# Substitutions in a minibinder against a Lucilia odorant-binding protein

The target was the general odorant-binding protein 56h-like from Lucilia.

Target sequence: MKFNIFLIGLIWAIVQVKADMEDELDEVDMACREETQVSEDELNSFFENYEKQPQESIMCFLKCYMEKKGYLKNGVIDETAAKEFLLSIPEFKDQEEAINKSIDDCKNEKGSSECETAYLITKCMTEHEAMIK

Starting binder sequence: SKEFELKPSKDLKIKISRKGDEITVKVKAKKNGVTKELTLKLSKDASKEEVREVMKKAMKFIKKNSGFKNKYPLHEIPMIIGMLLALAMQRN

In silico complex, binder last:
């Protein structure tokens, strides 16, 4: 009995450490990887070559992520949520006008699917065509 | 006169600065106790293709030389850097 109580305490401590680590990991990222069946290698390849349109599963990962974070609803940017996210980044907190313009210029991107639309919006924001001339 | 610093994690720091017409992107990355640094340069009048090439080099460097855990998801880091570059390139 005494060893079982000690082992239960150790198991509880290990579970708490894992829970804290999972709280540090992006739960939405992990859920969307599972939902779309994308691998870490596929995401890494996209991360390194973001401007080349990836396969559909990666674009659906972006859609899944943006929807679960609240940036995207039914293939349309939630402008309030997207603005709040960008303003929460310290380097952007004084850049409301530039943020609004980027969202306005990129919100109308349309692909052949909602997954492609999510990718095209993300690429548009990344390249800042409205800010780079 | 413009300077931006992004720290997505303890193992990754990105500094974007402008002096005159030259924009400098410095990436400092740490992986397995090893710290490496990359410096990239752009004109304030860089073309979209020149920006894409600098971004690709930075992303490859970050993935190769930084830890995996970031404050931001990997797919958002290029967007944030791209927007900071655009802000640095703006005329005042």
């Amino acid at each position: 009995m005494k060893f079982n109580i000690f082992l239960i305490g150790l198991i509880w401590a290990i579970v708490q450490v894992k829970a804290d680590m999972e709280d540090e990991l992006d739960e939405v990222d992990m859920a969307c990887r599972e939902e779309t069946q994308v691998s870490e290698d596929e995401l890494n390849s996209f991360f390194e070559n973001y401007e080349k349109q990836p396969q559909e599963s990666i674009m659906c990962f972006l859609k899944c992520y943006m929807e679960k974070k609240g940036y995207l609803k039914n293939g349309v940017i939630d402008e309030t949520a997207a603005k709040e996210f960008l303003l929460s980044i310290p380097e952007f907190k004084d850049q409301e006008e530039a943020i609004n313009k980027s969202i306005d210029d990129c919100k109308n991107e349309k692909g052949s699917s909602e997954c492609e639309t999510a990718y095209l919006i993300t690429k548009c924001m990344t390249e800042h065509e409205a800010m780079i001339k | 006169s413009k300077e931006f610093e992004l720290k997505p994690s303890k193992d990754l720091k990105i500094k974007i600065s402008r002096k005159g017409d030259e924009i400098t992107v410095k990436v400092k990355a740490k992986k397995n106790g090893v710290t490496k640094e990359l410096t990239l340069k752009l004109s304030k009048d860089a073309s979209k293709e020149e920006v894409r090439e600098v971004m690709k080099k930075a992303m490859k460097f970050i993935k190769k030389n930084s830890g995996f855990k970031n404050k931001y998801p990997l797919h958002e880091i290029p967007m944030i850097i791209g927007m900071l570059l655009a802000l640095a390139m703006q005329r005042n």

Every structure and every effect on binding described here was computed, and none was measured.

## Step 1: M83I

M83I was predicted to be deleterious relative to the starting design, which remained the baseline. In the binder's second helix, Met83 had rested against the target's Leu86, Phe92, Met125 and His128. With isoleucine there, the binder could not be placed reliably. The shorter, β-branched side chain may have been unable to follow methionine into this largely hydrophobic site.

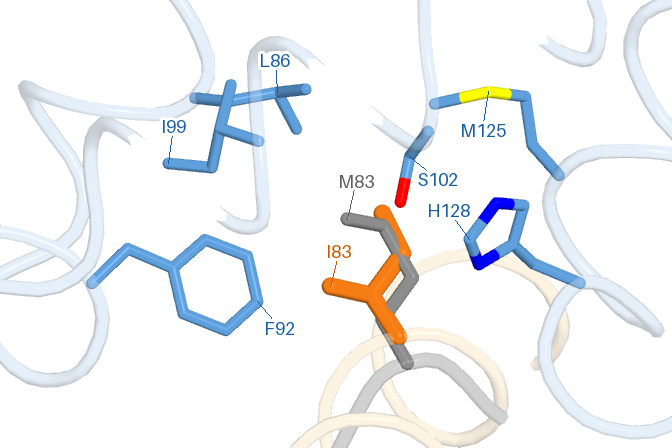
M83I beside target Leu86, Phe92, Met125 and His128, with the old side chain in gray, the new one in orange and target residues in blue. Throughout, dashed lines are the polar contacts of just the one model drawn; the text goes by what most predictions agree on, which may be fewer bonds.

## Step 2: M59R

M59R ranked worse than the baseline and was dropped. Met59, in the binder's first helix, had lain against target Phe47. Arginine kept that contact, reached target Tyr50, hydrogen-bonded to the backbone of Phe47 and Glu48, and formed a salt bridge with Glu51. However, the binder shifted: its Met55 left target Tyr50, and its Lys63 traded target Phe47 for a salt bridge with Glu48. The added polar contacts apparently did not make up for the disturbed packing.

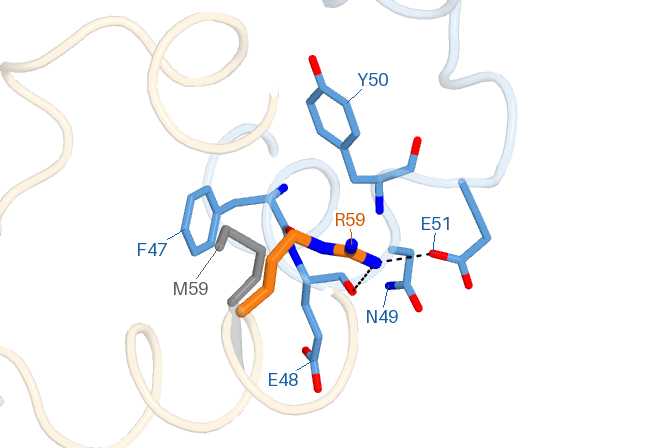
M59R with target Phe47, Glu48, Tyr50 and Glu51.

## Step 3: R52M

R52M scored far below the baseline and was rejected. Arg52, in the binder's first helix, had formed a salt bridge with target Glu127 while lying near the like-charged Lys123. Methionine removed the charge behind both attraction and repulsion, and no dependable binding geometry emerged. This suggested that the polar link to Glu127 outweighed any cost of approaching Lys123.

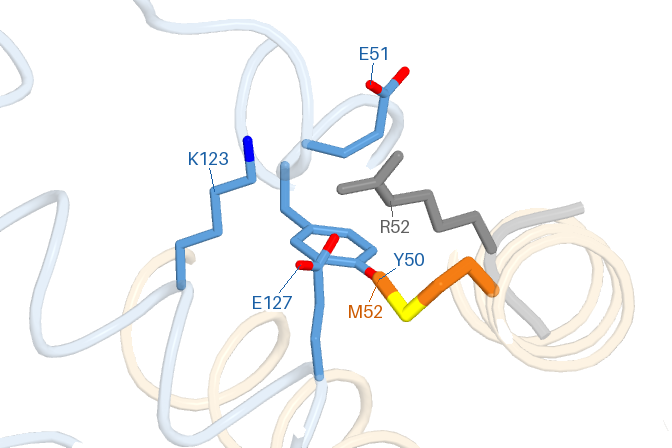
R52M overlaid on the earlier design's pose, near target Lys123 and Glu127.

## Step 4: I80F/A86G

I80F/A86G was computed to be favorable and became the baseline. Both positions lay in the binder's second helix. Ile80 had contacted target Ile89 and Phe92, and phenylalanine added Phe85 to these. Ala86 had touched target Met131, whereas glycine only grazed His128. The binder's Phe4 and Lys48 also lost their respective contacts with target Glu91 and Glu129. Fuller coverage of the aromatic patch by Phe80 was a plausible source of the gain, but neither substitution was tried alone.

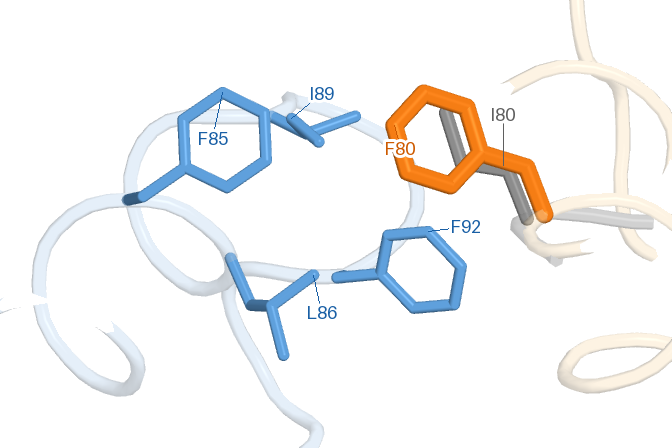
I80F among target Phe85, Leu86, Ile89 and Phe92.

## Step 5: N70I/H75Y

N70I/H75Y was expected to hurt considerably, and neither substitution was kept. Asn70, in a binder loop, had had no consistent partner, and isoleucine merely brushed target Asn44. His75, in the binder's second helix, had nestled among target Phe46, Phe61, Leu62 and Tyr65. Tyrosine retained only Phe46 and Leu62, and the binder moved, bringing its Pro78 onto target Tyr50. The longer ring may have fitted poorly, although the paired change left the cause uncertain.

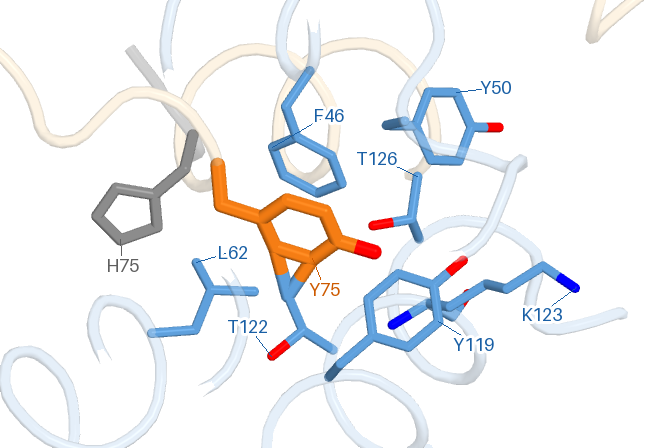
H75Y with target Phe46, Tyr50, Leu62 and Thr122.

## Step 6: F80H

F80H ranked far worse, so Phe80 stayed in the binder. Its ring had lain against target Phe85, Ile89 and Phe92, while the histidine variant yielded no trustworthy complex. Histidine is aromatic too, but smaller and more polar, and this greasy patch probably offered its nitrogens nothing in exchange for lost water.

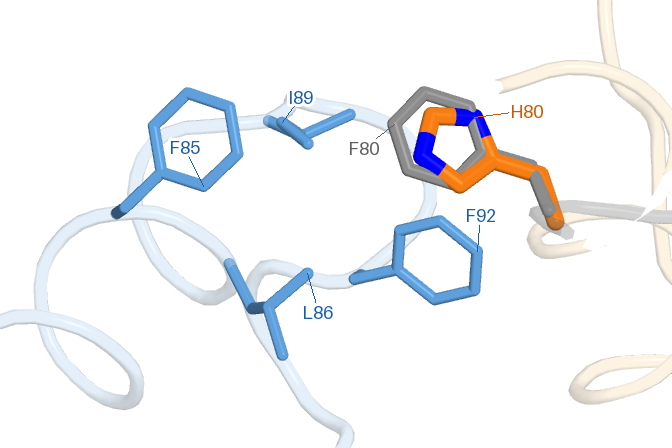
F80H facing target Phe85, Leu86, Ile89 and Phe92.

## Step 7: M59Y

M59Y was predicted to be strongly deleterious and was discarded. Tyrosine preserved methionine's contact with target Phe47 and added Glu48. Around it, binder Lys56 gained a hydrogen bond to target Asn49, binder His75 exchanged target Phe46 for Phe47, and binder Ile62 and Ile77 both lost Phe47. As with arginine, a larger residue here seemed to unsettle the way its neighbors enclosed that ring.

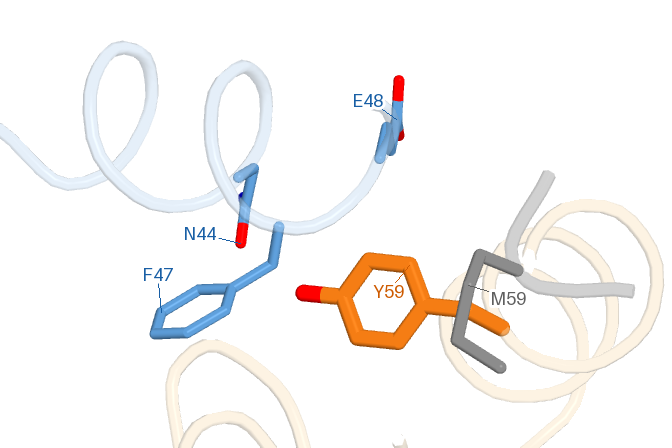
M59Y next to target Asn44, Phe47 and Glu48.

## Step 8: H75L

With H75L, the design scored far below the baseline and was set aside. Of histidine's target partners, leucine held on to Phe61 and Tyr65 but gave up Phe46 and Leu62. The binder's Ile62, Ile77 and Pro78 also came away from target Phe47. Greater hydrophobicity apparently could not replace the flat shape or the polarity of the imidazole ring.

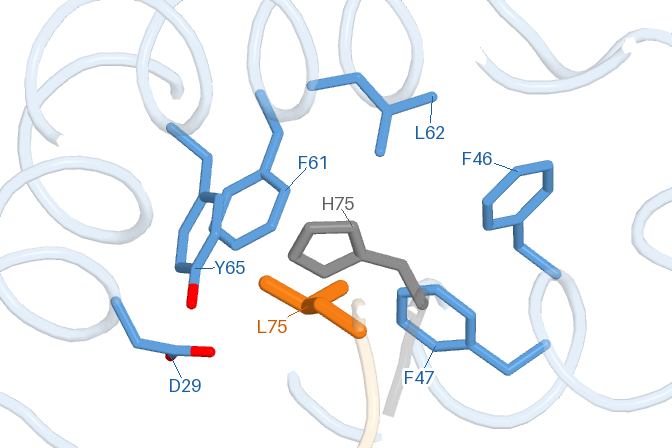
H75L with target Phe46, Phe47, Phe61, Leu62 and Tyr65.

## Step 9: R52H

R52H was computed to be unfavorable, and the binder kept Arg52. Arginine had touched target Glu51 and paired with Glu127; histidine instead touched Tyr50 and hydrogen-bonded to Glu127. Binder Lys48 picked up a salt bridge to that glutamate, and binder Met83 and Leu87 gained contact with target Met131. Even so, a short, mostly uncharged side chain appeared to be an incomplete substitute for arginine.

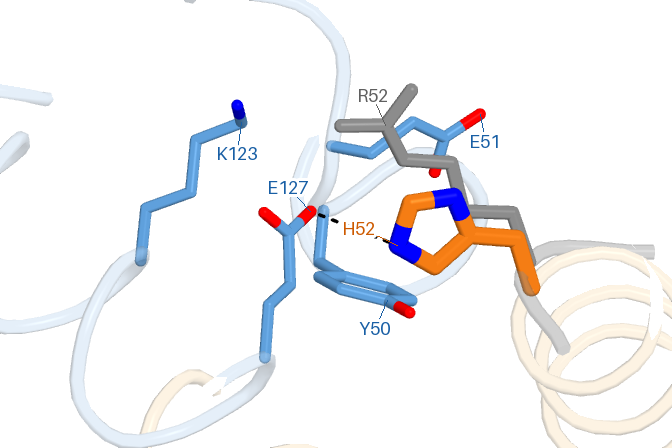
R52H near target Tyr50, Glu51, Lys123 and Glu127.

## Step 10: H75W/L84I

The pair H75W/L84I ranked worse and was not carried forward. Tryptophan maintained histidine's contacts with target Phe46, Phe61, Leu62 and Tyr65 and extended to Thr122. Farther along the binder's second helix, Ile84 met target Phe92 just as Leu84 had. The contacts did not explain the decline, which could have come from either substitution.

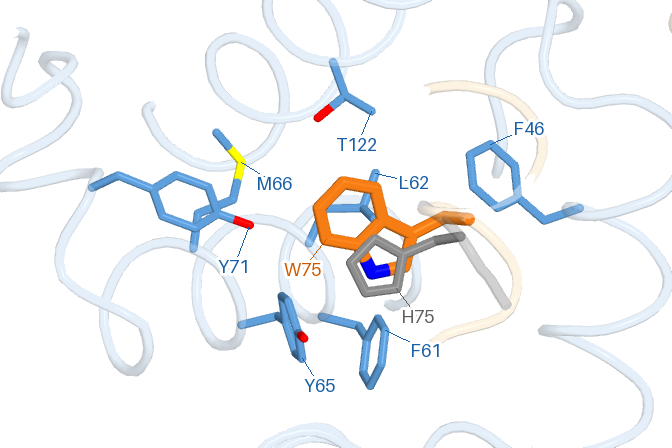
H75W among target Phe46, Phe61, Leu62, Tyr65 and Thr122.

## Step 11: L84E

L84E was expected to hurt badly, leaving the baseline unchanged. Like leucine, glutamate lay against target Phe92, but the binder repositioned and its Pro78 met target Tyr50. A carboxylate is costly to strip of water, and a phenyl ring supplies no countercharge, which probably accounted for the loss.

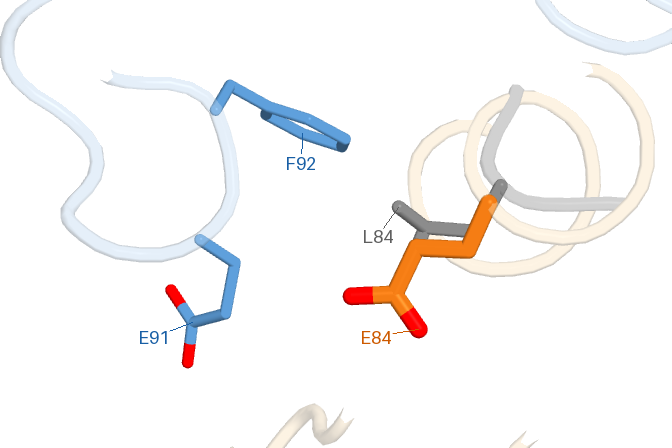
L84E beside target Glu91 and Phe92.

## Step 12: P78F

P78F was predicted to be strongly beneficial and joined I80F/A86G in the baseline. Pro78, in the binder's second helix, had contacted only target Phe47, whereas phenylalanine spanned Phe47, Tyr50 and Thr126. Elsewhere, binder Lys56 reached target Glu48, binder Pro73 reached target Asp29, and binder His75 switched from target Phe46 to Phe47. The binder's Met55 and Ile62 lost target Tyr50 and Phe47, respectively.

The new ring likely filled space against the target's aromatic residues that proline could not reach. Replacing proline also restored a backbone NH, which might have steadied the helix.

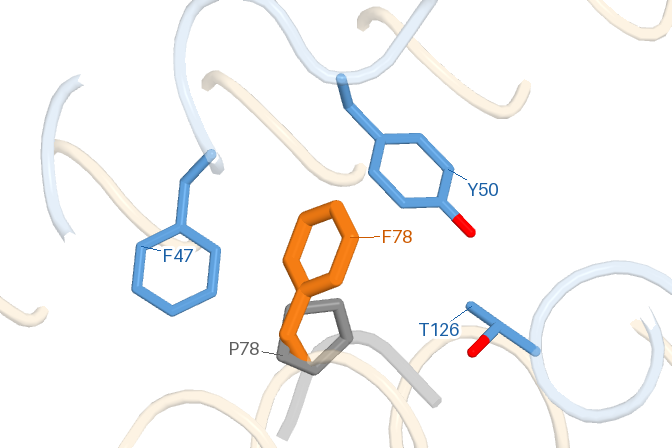
P78F with target Phe47, Tyr50 and Thr126.

## Step 13: H75F

H75F scored below the new baseline and was dropped. Phenylalanine touched the same target residues as histidine, namely Phe47, Phe61, Leu62 and Tyr65, and binder Met79 gained target Met125. These contacts gave no clear reason for the result. A preference for histidine's smaller size or its polarity was possible.

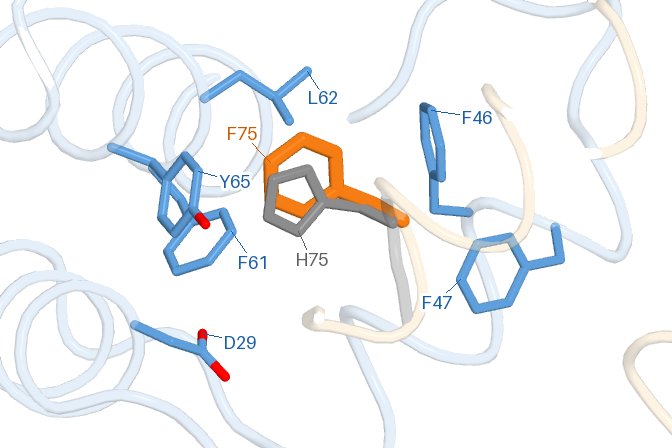
H75F among target Phe47, Phe61, Leu62 and Tyr65.

## Step 14: E76R

The charge reversal E76R was computed to be highly unfavorable and was rejected. Glu76, in the binder's second helix, had leaned on target Tyr65 and hydrogen-bonded to it. With arginine, the binder's placement became uncertain. An arginine side chain cannot accept a hydrogen bond from the tyrosine hydroxyl, and it may also have been repelled by nearby target Lys69.

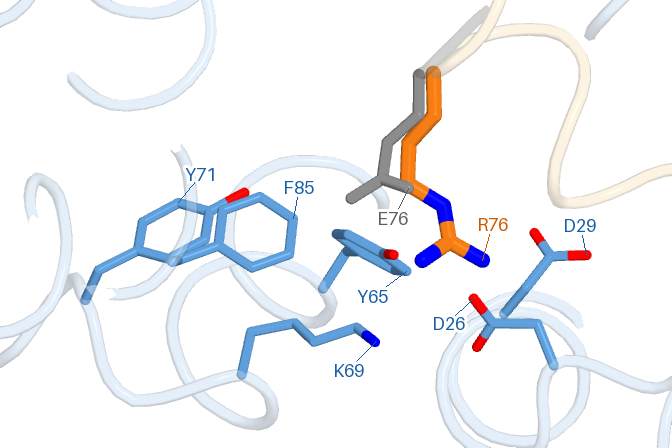
E76R superimposed on the earlier design's pose, with target Asp26, Asp29, Tyr65 and Lys69.

## Step 15: H75L

Repeated on the baseline containing Phe78, H75L ranked worse and was not kept. Leucine preserved contacts with target Phe47, Leu62 and Tyr65 but lost Phe61, and binder Met79 lost target Thr126. In return, binder Met55 and Lys56 reached target Tyr50, and binder Glu76 formed a salt bridge with target Lys69. The penalty was milder than in step 8, but in both settings leucine covered only part of histidine's site.

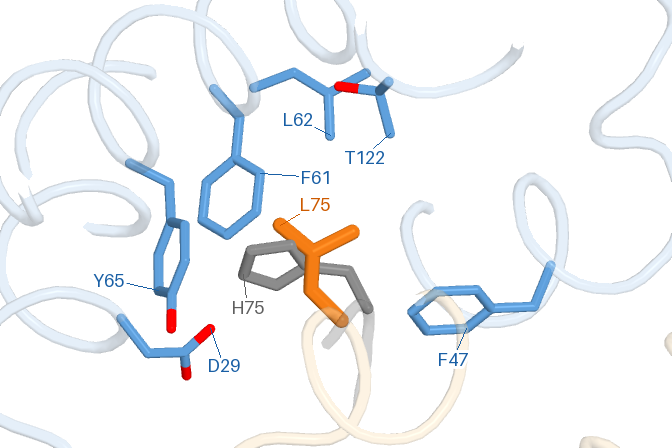
H75L alongside target Phe47, Phe61, Leu62 and Tyr65.

## Step 16: K48I

K48I was expected to help and was adopted into the baseline. Lys48, in the binder's first helix, had by now been making only glancing contact with target Glu127. Isoleucine settled against both Glu127 and Met131. Binder Met55 regained target Tyr50, while binder Met83 exchanged target Met125 for Thr126, with which it also formed a backbone-to-backbone hydrogen bond. A compact nonpolar residue seemed to suit this spot better than a loosely engaged lysine, though the adjustments elsewhere may have contributed.

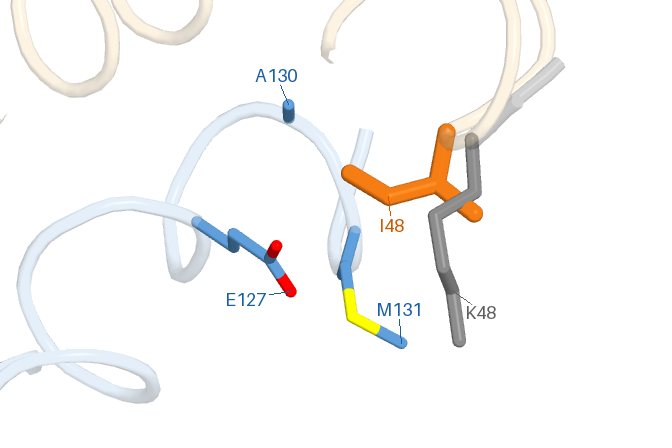
K48I with target Glu127, Ala130 and Met131.

## Step 17: H75Y

On its own, H75Y scored far below the baseline and was discarded. Binder His75 had been surrounded by target Phe47, Phe61, Leu62 and Tyr65, but the tyrosine variant had no reliable bound arrangement. Since phenylalanine had cost less on an earlier baseline, the added hydroxyl may have been especially hard to accommodate. The result also made H75Y a likely contributor to the decline in step 5.

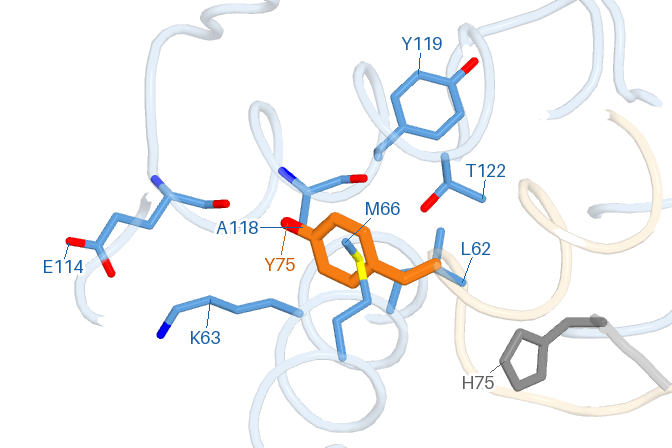
H75Y laid onto the earlier design's pose, near target Leu62, Met66, Tyr119 and Thr122.

## Step 18: E5Q

E5Q was predicted to be neutral, and the baseline retained Glu5. At this position in the binder's first strand, glutamate and glutamine both just skimmed target Glu91. Removing a negative charge near another can relieve repulsion, but this encounter was presumably too peripheral to matter.

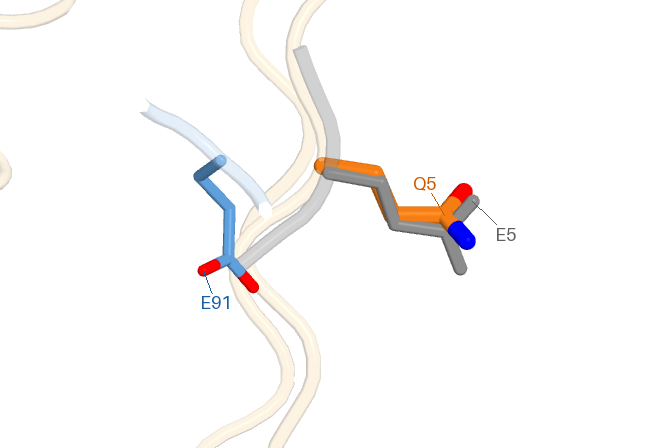
E5Q beside target Glu91.

## Step 19: R52K/M83V

R52K/M83V ranked far worse and was rejected. Binder Arg52 had contacted target Tyr50 and formed the salt bridge with Glu127, while binder Met83 had lain against target Leu86, Phe92 and Thr126. The variant could not be positioned with any certainty. Lysine kept the charge but lacked arginine's broad guanidinium group, and valine was short and β-branched, like the isoleucine of step 1. Either change, or both, could have been responsible.

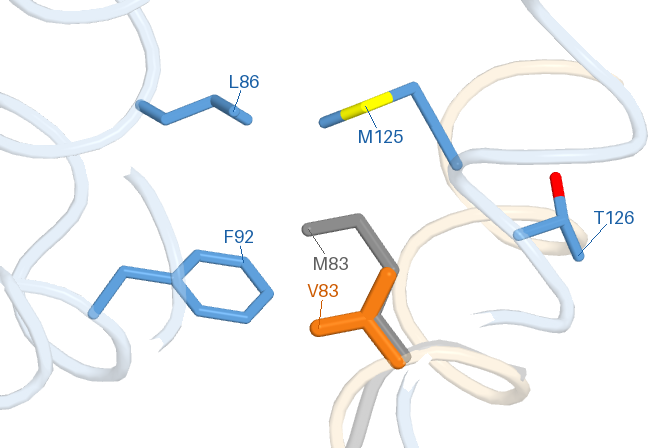
M83V overlaid on the earlier design's pose, with target Leu86, Phe92, Met125 and Thr126.

## The resulting design

The best design overall carried K48I/P78F/I80F/A86G. It ranked far better than the starting design, and its interface was predicted with confidence.

Final binder sequence: SKEFELKPSKDLKIKISRKGDEITVKVKAKKNGVTKELTLKLSKDASIEEVREVMKKAMKFIKKNSGFKNKYPLHEIFMFIGMLLGLAMQRN

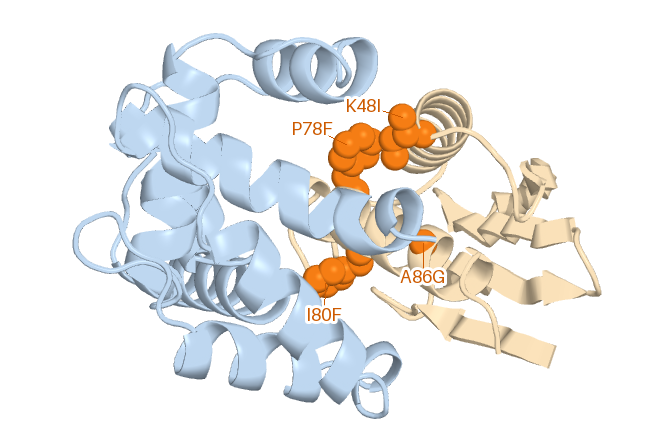
The whole final complex, with the target in pale blue, the binder in pale orange and the side chains that differ from the start as orange spheres.

## What the predictions favored for this target

The predictions favored a binder whose second helix presented large nonpolar side chains to two aromatic patches on the target. At target Phe47 and Tyr50, binder Phe78 gave the largest predicted gain, and flexible Met59 from the first helix was preferred to arginine or tyrosine. At target Phe85, Leu86, Ile89 and Phe92, the preferred binder residues were Phe80, the long, unbranched Met83 and the nonpolar Leu84. The gain with Phe80 was seen only together with Gly86.

Certain polar residues on the binder were also favored. His75, against target Phe47, Phe61, Leu62 and Tyr65, outranked leucine, phenylalanine and tyrosine, as well as tryptophan combined with L84I. Glu76 supplied a hydrogen bond to target Tyr65, and Arg52 a salt bridge to target Glu127. Nearby, binder position 48 did better with isoleucine against target Glu127 and Met131 than with lysine.

The predictions argued against polar or charged residues at binder positions 80 and 84, short branched ones at 83, added bulk at 59, a positive charge at 76, and replacement of Arg52 or His75. Extra contacts alone did not ensure a better ranking. The designs that improved all extended nonpolar packing while leaving these polar residues in place.